# Fitting a minibinder to the helices of an ArsR regulator

How does a small protein cover exposed hydrocarbon while accommodating the polar groups beside it? That is the problem at this site on a bacterial transcriptional regulator of the ArsR family, where leucines and isoleucines lie among charged side chains and backbone groups that pay a price for losing water.

Target sequence: MKLLDVIKALSNQTRLNILEWLKEPFAHFPAEELADYTPDLGVCVSDIAKKAGMSIPTVSVYLKTMSTANLLTATRKDQWTYYKRNEQAIQELAKHITDKL

Starting minibinder, 65 residues: SEEEDEEDLSDAARELLRAYREALANGSAESKKTLIDAFMKFLERIGGLTPSTRRRFEEIKAAIQ

Predicted complex (target, then binder):
Amino acid sequence: MKLLDVIKALSNQTRLNILEWLKEPFAHFPAEELADYTPDLGVCVSDIAKKAGMSIPTVSVYLKTMSTANLLTATRKDQWTYYKRNEQAIQELAKHITDKL
Amino acid sequence: SEEEDEEDLSDAARELLRAYREALANGSAESKKTLIDAFMKFLERIGGLTPSTRRRFEEIKAAIQ
């Protein structure tokens, strides 16, 4: 994971907010939207778009940007795409920074 | 979009980039300590700073001459 790619992906406040919402989905999304939620699956793109107040195509671009930066993991299930935080990669970023200092 | 860029720019990312450029430009102990603080703030904001990693950052900062 390259630090600069992460910083660029999170330079947009909405993308940063998405990262925070996905850390505690039950604090940010209605319980009925999370009926199928597990930590391994994540939150559906349509629910993230609704929370952000954005169209699904626009949010999908944001989520792909974050996934390319390795901040999120995408899972396809049936016809839907779900996103979760890449907690392992985020922890490795912190360790990588301390190792390089 | 440029509207999002102008009005939705993350303060945490902006502060980190500024600290990074400053440390590269002068390399002083103070600029390096400022950069370490900016890293910790950024990581905390994204939920990537554990107590053990924070302790490691503090140790590194304390060792800077």
């Amino acid at each position: 994971m390259k630090l600069l790619d992460v910083i660029k992906a999170l330079s947009n406040q909405t993308r940063l907010n998405i990262l925070e919402w996905l850390k505690e989905p039950f604090a940010h999304f209605p319980a009925e939207e999370l009926a199928d939620y597990t930590p391994d699956l994540g939150v559906c793109v349509s629910d993230i778009a609704k929370k952000a107040g954005m169209s699904i195509p626009t949010v999908s671009v944001y989520l792909k940007t974050m996934s390319t930066a390795n901040l999120l993991t995408a899972t396809r299930k049936d016809q839907w795409t779900y996103y979760k935080r890449n907690e392992q990669a985020i922890q490795e970023l912190a360790k990588h920074i301390t190792d390089k200092l | 979009s440029e509207e999002e860029d102008e009005e939705d720019l993350s303060d945490a990312a902006r502060e980190l980039l500024r600290a990074y450029r400053e440390a590269l430009a002068n390399g002083s102990a103070e600029s390096k300590k400022t950069l370490i603080d900016a890293f910790m703030k950024f990581l905390e904001r994204i939920g990537g700073l554990t107590p053990s990693t924070r302790r490691r950052f503090e140790e590194i900062k304390a060792a800077i001459q």

All structures and outcomes here are computed rather than measured, with each mutation's effect inferred from the predicted interface. Each mutant is compared with its parent, the best design so far. Mutations are always in the binder, and target residues are identified as such.

## The second helix and its neighbours

The first mutant changes alanine 13 to proline and phenylalanine 39 to valine. Ala13, in the second helix, touches target Ser11, while Phe39, in the third, meets target Leu3, Ile97 and Leu101. Predicted binding is about unchanged, and the parent stays. Pro13 touches target Leu10, Val39 keeps only target Ile97, and binder Ser10 loses its hydrogen bonds to the target. The contacts do not explain why this costs so little.

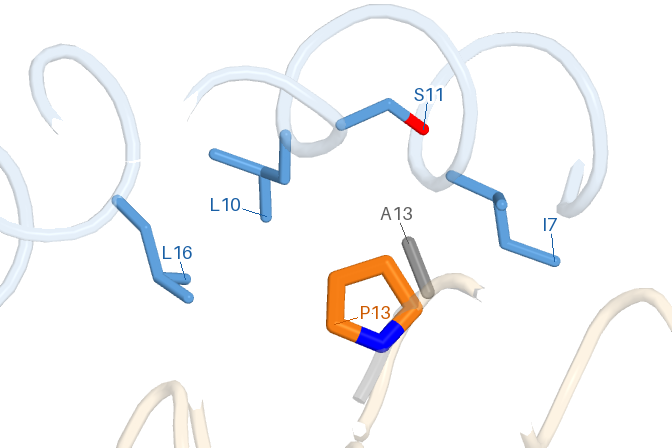
Alanine 13 to proline near target Ile7, Leu10 and Ser11, with the old side chain gray, the new one orange and target residues blue. In every panel, a dashed line is a polar contact in that particular model; a bond that most other predictions lack is treated as absent in the text.

Alanine 13 to valine alters the same contact with target Ser11, this time alone. It is predicted to boost binding greatly, and the mutant becomes the parent. Val13 reaches target Ile7 and Leu10 as well as Ser11, so its extra methyl groups probably cover nonpolar surface that alanine leaves open.

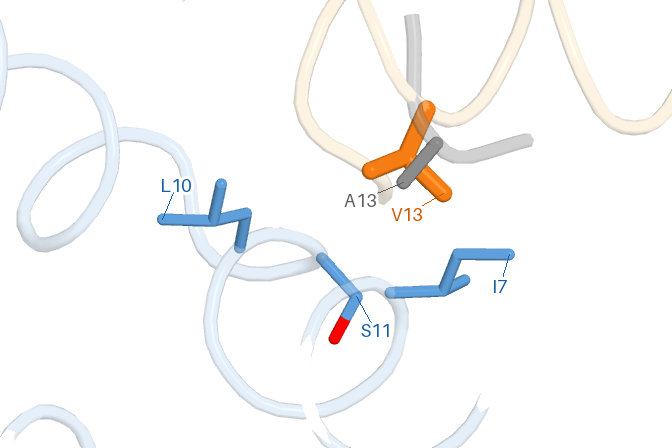
Alanine 13 to valine beside target Ile7, Leu10 and Ser11.

Next come aspartate 11 to threonine and alanine 12 to leucine. In the second helix, the Asp11 backbone hydrogen-bonds to target Gln13, and Ala12 grazes target Leu16. The result is a large predicted loss. Neither new residue holds a steady contact, and binder Val13 leaves target Ile7. The start of the helix may sit less well, through either mutation.

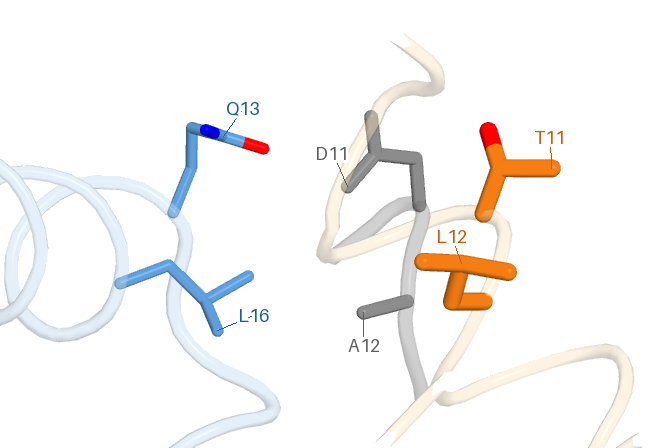
Aspartate 11 to threonine and alanine 12 to leucine, with target Gln13 and Leu16.

Aspartate 8 to serine changes a loop residue that brushes target Ser11, while phenylalanine 39 to alanine removes a ring lying against target Leu3 and Ile97. Together they are expected to hurt badly. Ser8 has no stable partner, Ala39 retains only target Ile97, and the binder shifts, breaking its Ser10 hydrogen bonds. Lost hydrophobic bulk may contribute, although valine at 39 is tolerated in the first mutant.

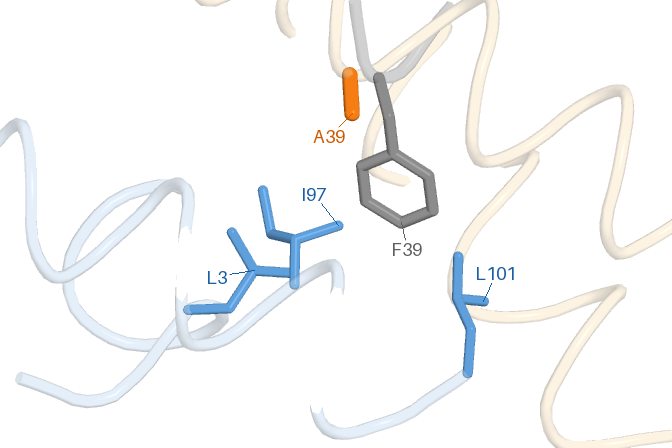
Phenylalanine 39 to alanine near target Leu3, Ile97 and Leu101.

## The loops

Serine 10 to tryptophan is paired with threonine 50 to serine. Ser10 hydrogen-bonds to the backbones of target Leu10 and Ser11 and touches target Gln13 and Leu16. Thr50, in the loop before the fourth helix, meets target Gln91. The pair is predicted to diminish binding sharply. No reliable bound arrangement emerges, perhaps because an indole ring cannot fit so near the target's backbone.

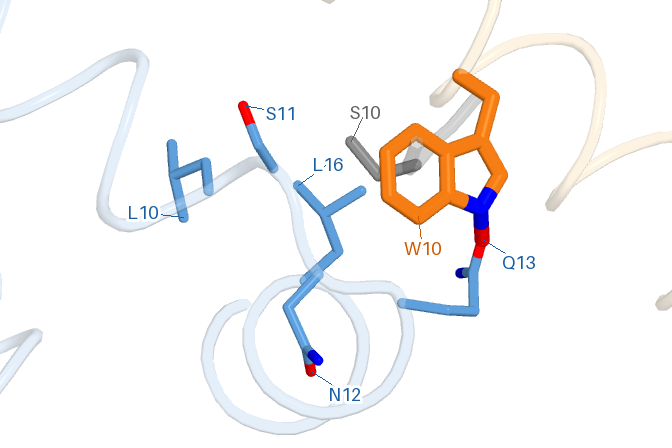
Serine 10 to tryptophan among target Leu10, Ser11, Gln13 and Leu16.

Another mutant changes that hydrogen-bonding serine 10 to valine, along with glycine 48 to threonine in the loop that skims target Ile90, Gln91 and Ala94. Again the predicted loss is large, and the binder cannot be placed with confidence. Both new side chains branch close to the backbone, which could strain either loop.

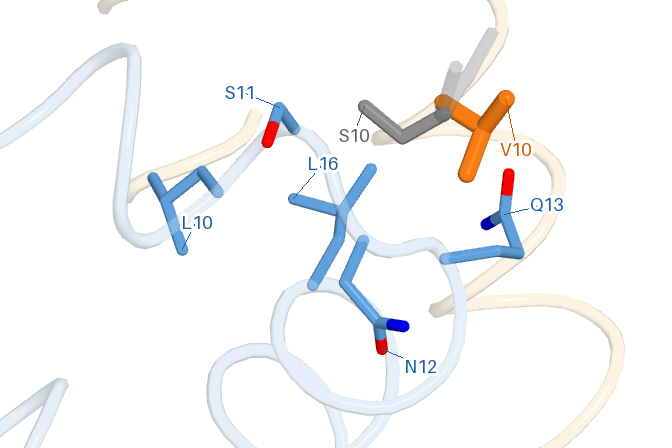
Serine 10 to valine, laid onto the parent's pose beside target Leu10, Ser11 and Gln13.

## The third and fourth helices

Isoleucine 46 to leucine comes with phenylalanine 57 to leucine. Ile46, in the third helix, contacts target Leu19 and Ile90, and its backbone hydrogen-bonds to target Arg85. Phe57, in the fourth, covers target Ile97, Thr98 and Leu101. This combination is expected to hurt severely. Leu46 preserves its partners, but Leu57 touches only target Ala94 as the binder shifts. That casts suspicion on the missing ring without isolating it.

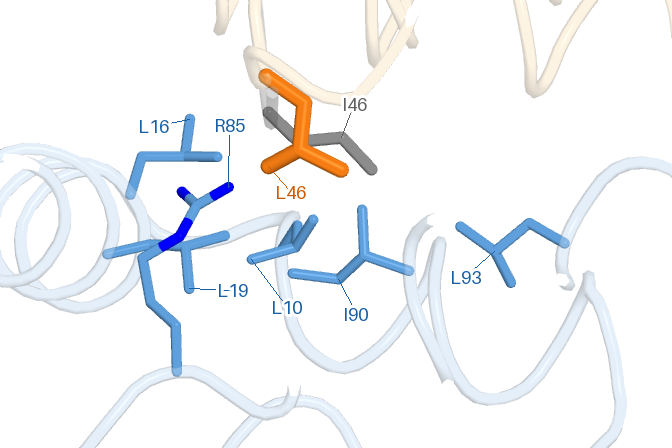
Isoleucine 46 to leucine beside target Leu19, Arg85 and Ile90.

Arginine 45 to lysine alters a third-helix residue that rests against target Leu16 and forms a salt bridge with target Glu20. It is predicted to diminish binding. Lys45 keeps both interactions, but contacts elsewhere disappear, including that of binder Val13 with target Ile7. Charge alone seems insufficient, and arginine's longer reach may help position the binder.

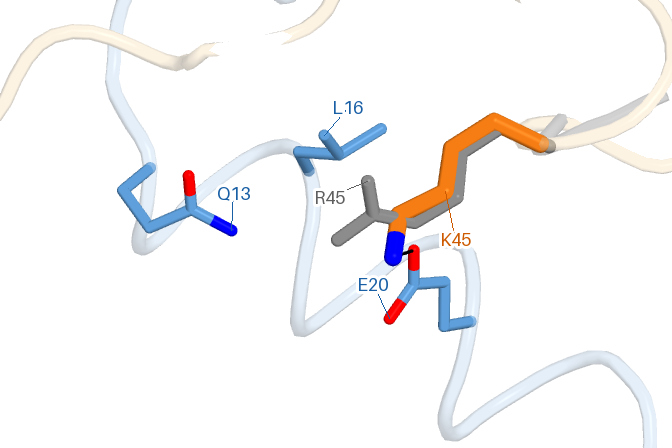
Arginine 45 to lysine with target Gln13, Leu16 and Glu20.

## Along the target's first helix

Valine 13 to tryptophan enlarges the side chain facing target Ile7, Leu10 and Ser11. A predicted loss follows. Trp13 gives up target Leu10, and binder Ser10 loses touch with target Gln13 and Leu16. The ring is probably too bulky to let the neighbouring loop settle.

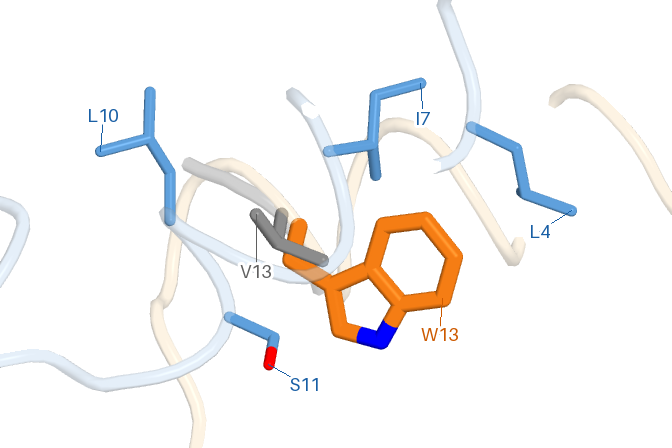
Valine 13 to tryptophan near target Ile7, Leu10 and Ser11.

Valine 13 to glutamine puts an amide at that same patch, and glycine 48 to tyrosine adds a ring where the loop passes lightly over target Ile90, Gln91 and Ala94. The pair is predicted to diminish binding greatly. The binder docks differently, with its Gln13 hydrogen-bonded to target Ser11 and its Tyr48 against target Leu19, Arg85 and Ile90. These new contacts apparently fail to make up for the arrangement they replace.

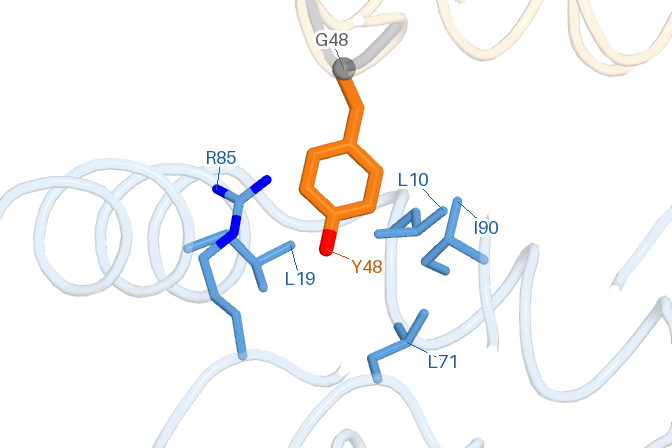
Glycine 48 to tyrosine near target Leu19, Arg85 and Ile90, with the parent laid onto the new pose.

Leucine 16 to arginine changes a second-helix residue that leans on target Ile7. It is expected to hurt greatly. The predicted complex is too uncertain to read contacts from, but placing a charge against hydrocarbon is a plausible cause.

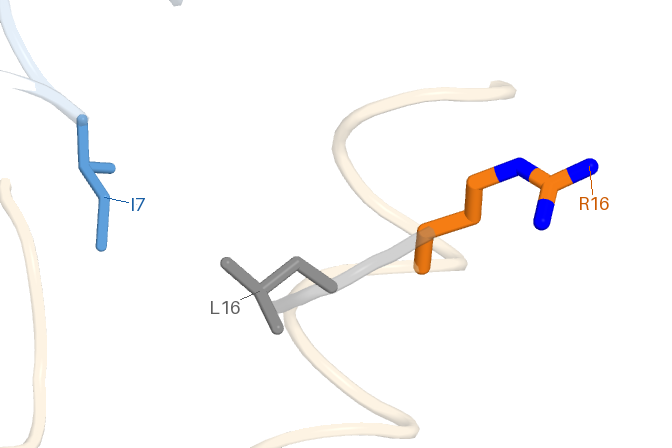
Leucine 16 to arginine, laid onto the parent's pose beside target Ile7.

Valine 13 to tryptophan returns, now with phenylalanine 39 to methionine. The valine meets target Ile7, Leu10 and Ser11, and the phenylalanine meets target Leu3 and Ile97. Here the predicted loss is large. Trp13 hydrogen-bonds to the backbone of target Leu10 while binder Ser10 loses its own bonds, and Met39 keeps only target Ile97. Since tryptophan alone costs less, methionine probably adds to the damage in this setting.

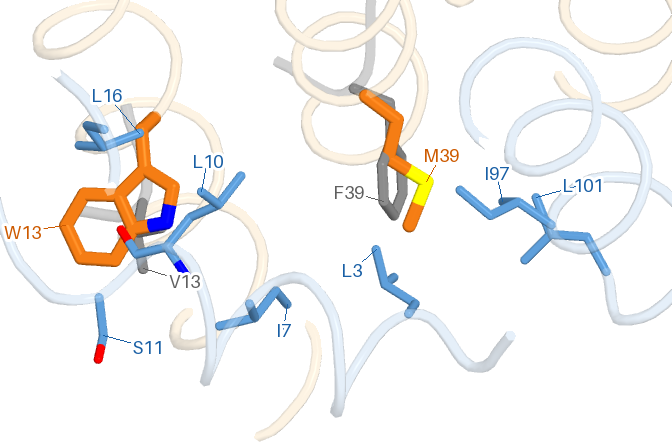
Valine 13 to tryptophan and phenylalanine 39 to methionine, with target Leu3, Leu10, Ser11 and Ile97.

Serine 10 to proline replaces the residue bonded to the backbones of target Leu10 and Ser11, while isoleucine 36 to valine trims a third-helix contact with target Leu101. The pair is expected to help, and both mutations enter the parent. Pro10 lies against target Ser11, Asn12, Gln13 and Leu16. Val36 only grazes target Leu101, which binder Phe39 now reaches, and the contacts of binder Val13 loosen. Proline may stiffen the loop in a suitable shape, though the credit cannot be divided.

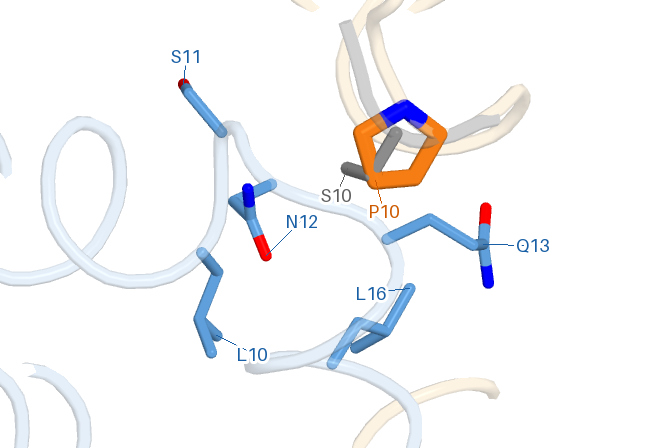
Serine 10 to proline beside target Ser11, Asn12, Gln13 and Leu16.

## The target's terminal helix and the rim of the site

Phenylalanine 57 to histidine changes the ring covering target Ile97, Thr98 and Leu101. It is predicted to diminish binding sharply. His57 makes no lasting contact, the binder shifts, and its Leu43 leaves target Ala94 and Ile97. A smaller, more polar ring seems a poor match for this hydrophobic surface.

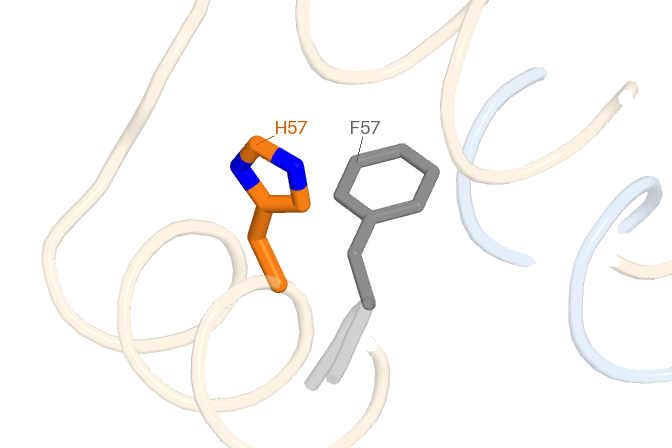
Phenylalanine 57 to histidine, with the parent laid onto the new pose.

Tyrosine 20 to isoleucine accompanies threonine 53 to isoleucine. Tyr20, in the second helix, has no consistent target partner, and Thr53, in the fourth, touches target Ala94. The outcome is a predicted gain, and both are carried forward. Ile20 brushes target Ile7, while Ile53 meets target Ala94 and Lys95. Either may improve nonpolar packing, since even lysine offers a hydrocarbon stem.

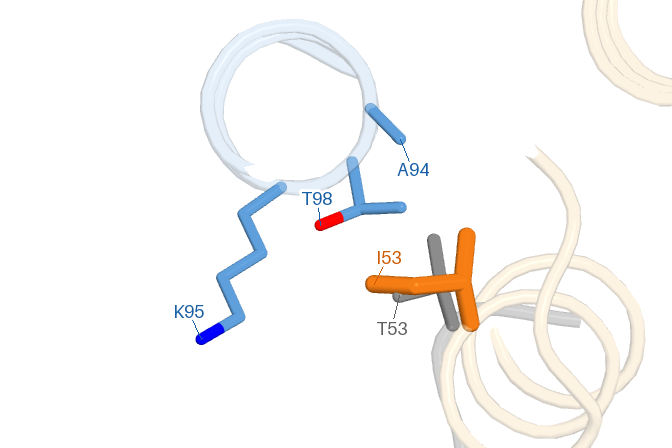
Threonine 53 to isoleucine near target Ala94, Lys95 and Thr98.

Glycine 47 to tyrosine alters a loop residue whose backbone hydrogen-bonds to target Arg85. This is expected to hurt badly. Tyr47 bonds through its backbone to target Lys23 instead and lies against target Ile90, Gln91 and Ala94, while binder Ile53 loses its contacts. The ring may displace the fourth helix, or the turn may need glycine's flexibility.

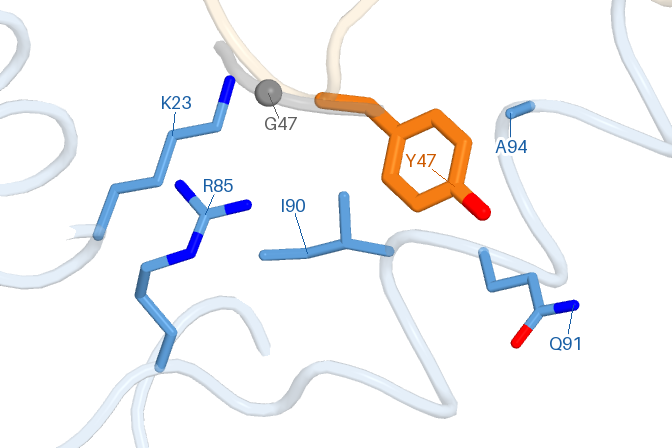
Glycine 47 to tyrosine among target Lys23, Arg85, Ile90, Gln91 and Ala94.

Threonine 50 to serine now appears alone, at a glancing contact with target Gln91. Predicted binding hardly moves, and the parent is retained. Serine makes the same light contact, so the methyl group seems dispensable. This points to Trp10 as the trouble in the earlier pairing, although the parent there is different.

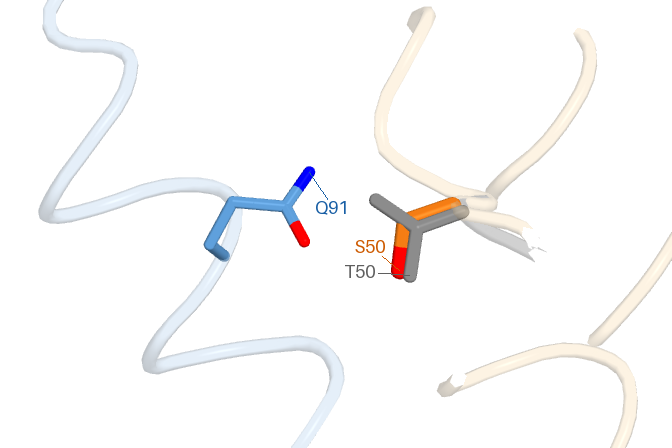
Threonine 50 to serine beside target Gln91.

Phenylalanine 57 to valine and isoleucine 60 to valine shorten neighbours on the fourth helix. Both originals touch target Thr98 and Leu101, and the ring also reaches target Ile97. The mutant shows a predicted loss. Val57 keeps only target Thr98 and Val60 only target Leu101, suggesting that together they are too short to cover the patch.

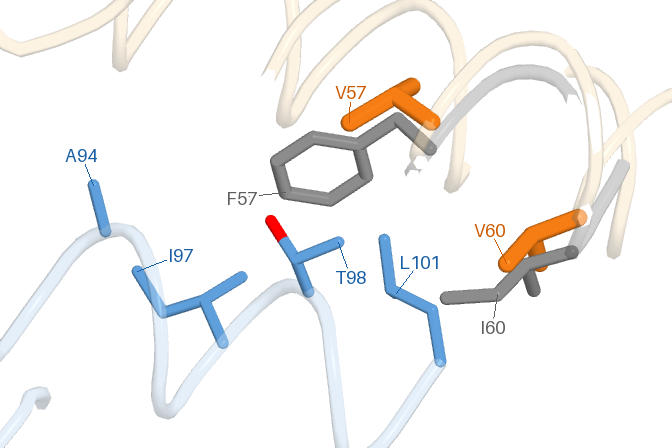
Phenylalanine 57 to valine and isoleucine 60 to valine, with target Ile97, Thr98 and Leu101.

Across the site, proline 10 to aspartate is combined with valine 13 to isoleucine. Pro10 contacts target Ser11, Asn12, Gln13 and Leu16, while Val13 lightly meets target Ile7, Leu10 and Ser11. Little change in binding is expected, so the parent stays. Asp10 retains only target Leu16, and Ile13 settles against target Leu10. The mutations may offset each other, or both may be tolerated.

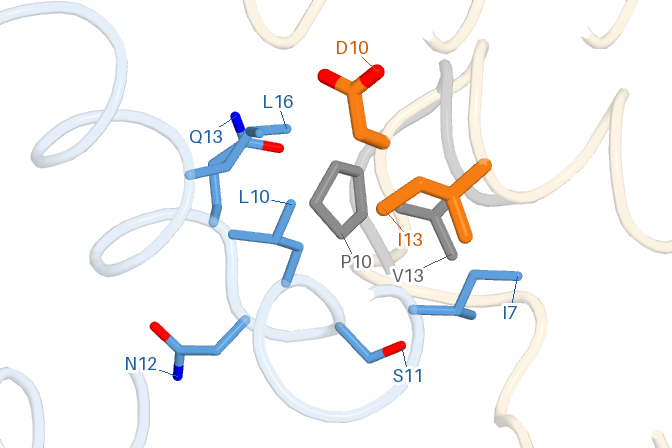
Proline 10 to aspartate and valine 13 to isoleucine near target Leu10, Ser11 and Leu16.

## The whole interface

The best design carries serine 10 to proline, alanine 13 to valine, tyrosine 20 to isoleucine, isoleucine 36 to valine and threonine 53 to isoleucine. It shows a large predicted gain over the start, with a confidently modelled interface.

Final sequence: SEEEDEEDLPDAVRELLRAIREALANGSAESKKTLVDAFMKFLERIGGLTPSIRRRFEEIKAAIQ

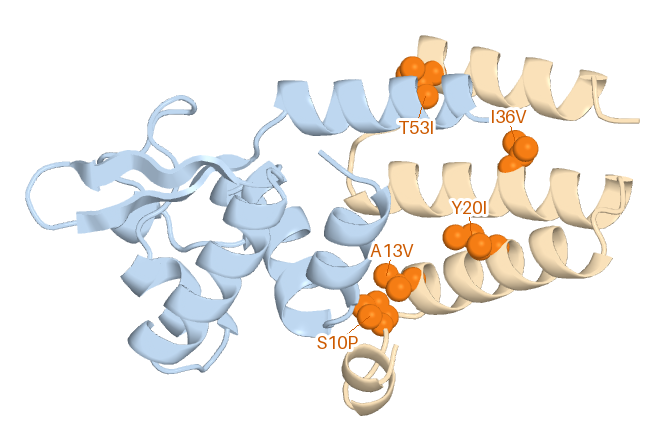
The final complex, with the target pale blue, the binder pale orange and side chains that differ from the start as orange spheres.

The predictions favor a broad hydrophobic face. Binder Leu16, Phe39 and Phe42 cover the target's first helix, while binder Phe39, Leu43, Ile53, Phe57 and Ile60 cover its terminal helix and Leu101. At the polar edge, they favor arginine over lysine at binder position 45, opposite target Glu20, and glycine at 47, where the backbone meets target Arg85.

On the binder, position 13 suits a medium, branched nonpolar side chain, and 57 fares best with phenylalanine among the residues tried. Proline at 10, valine at 36 and isoleucine at 20 and 53 are supported only by paired mutations. The predictions argue against tryptophan at 10 or 13, arginine at 16, smaller or more polar residues at 57, and added bulk in the glycine turn at 47 and 48.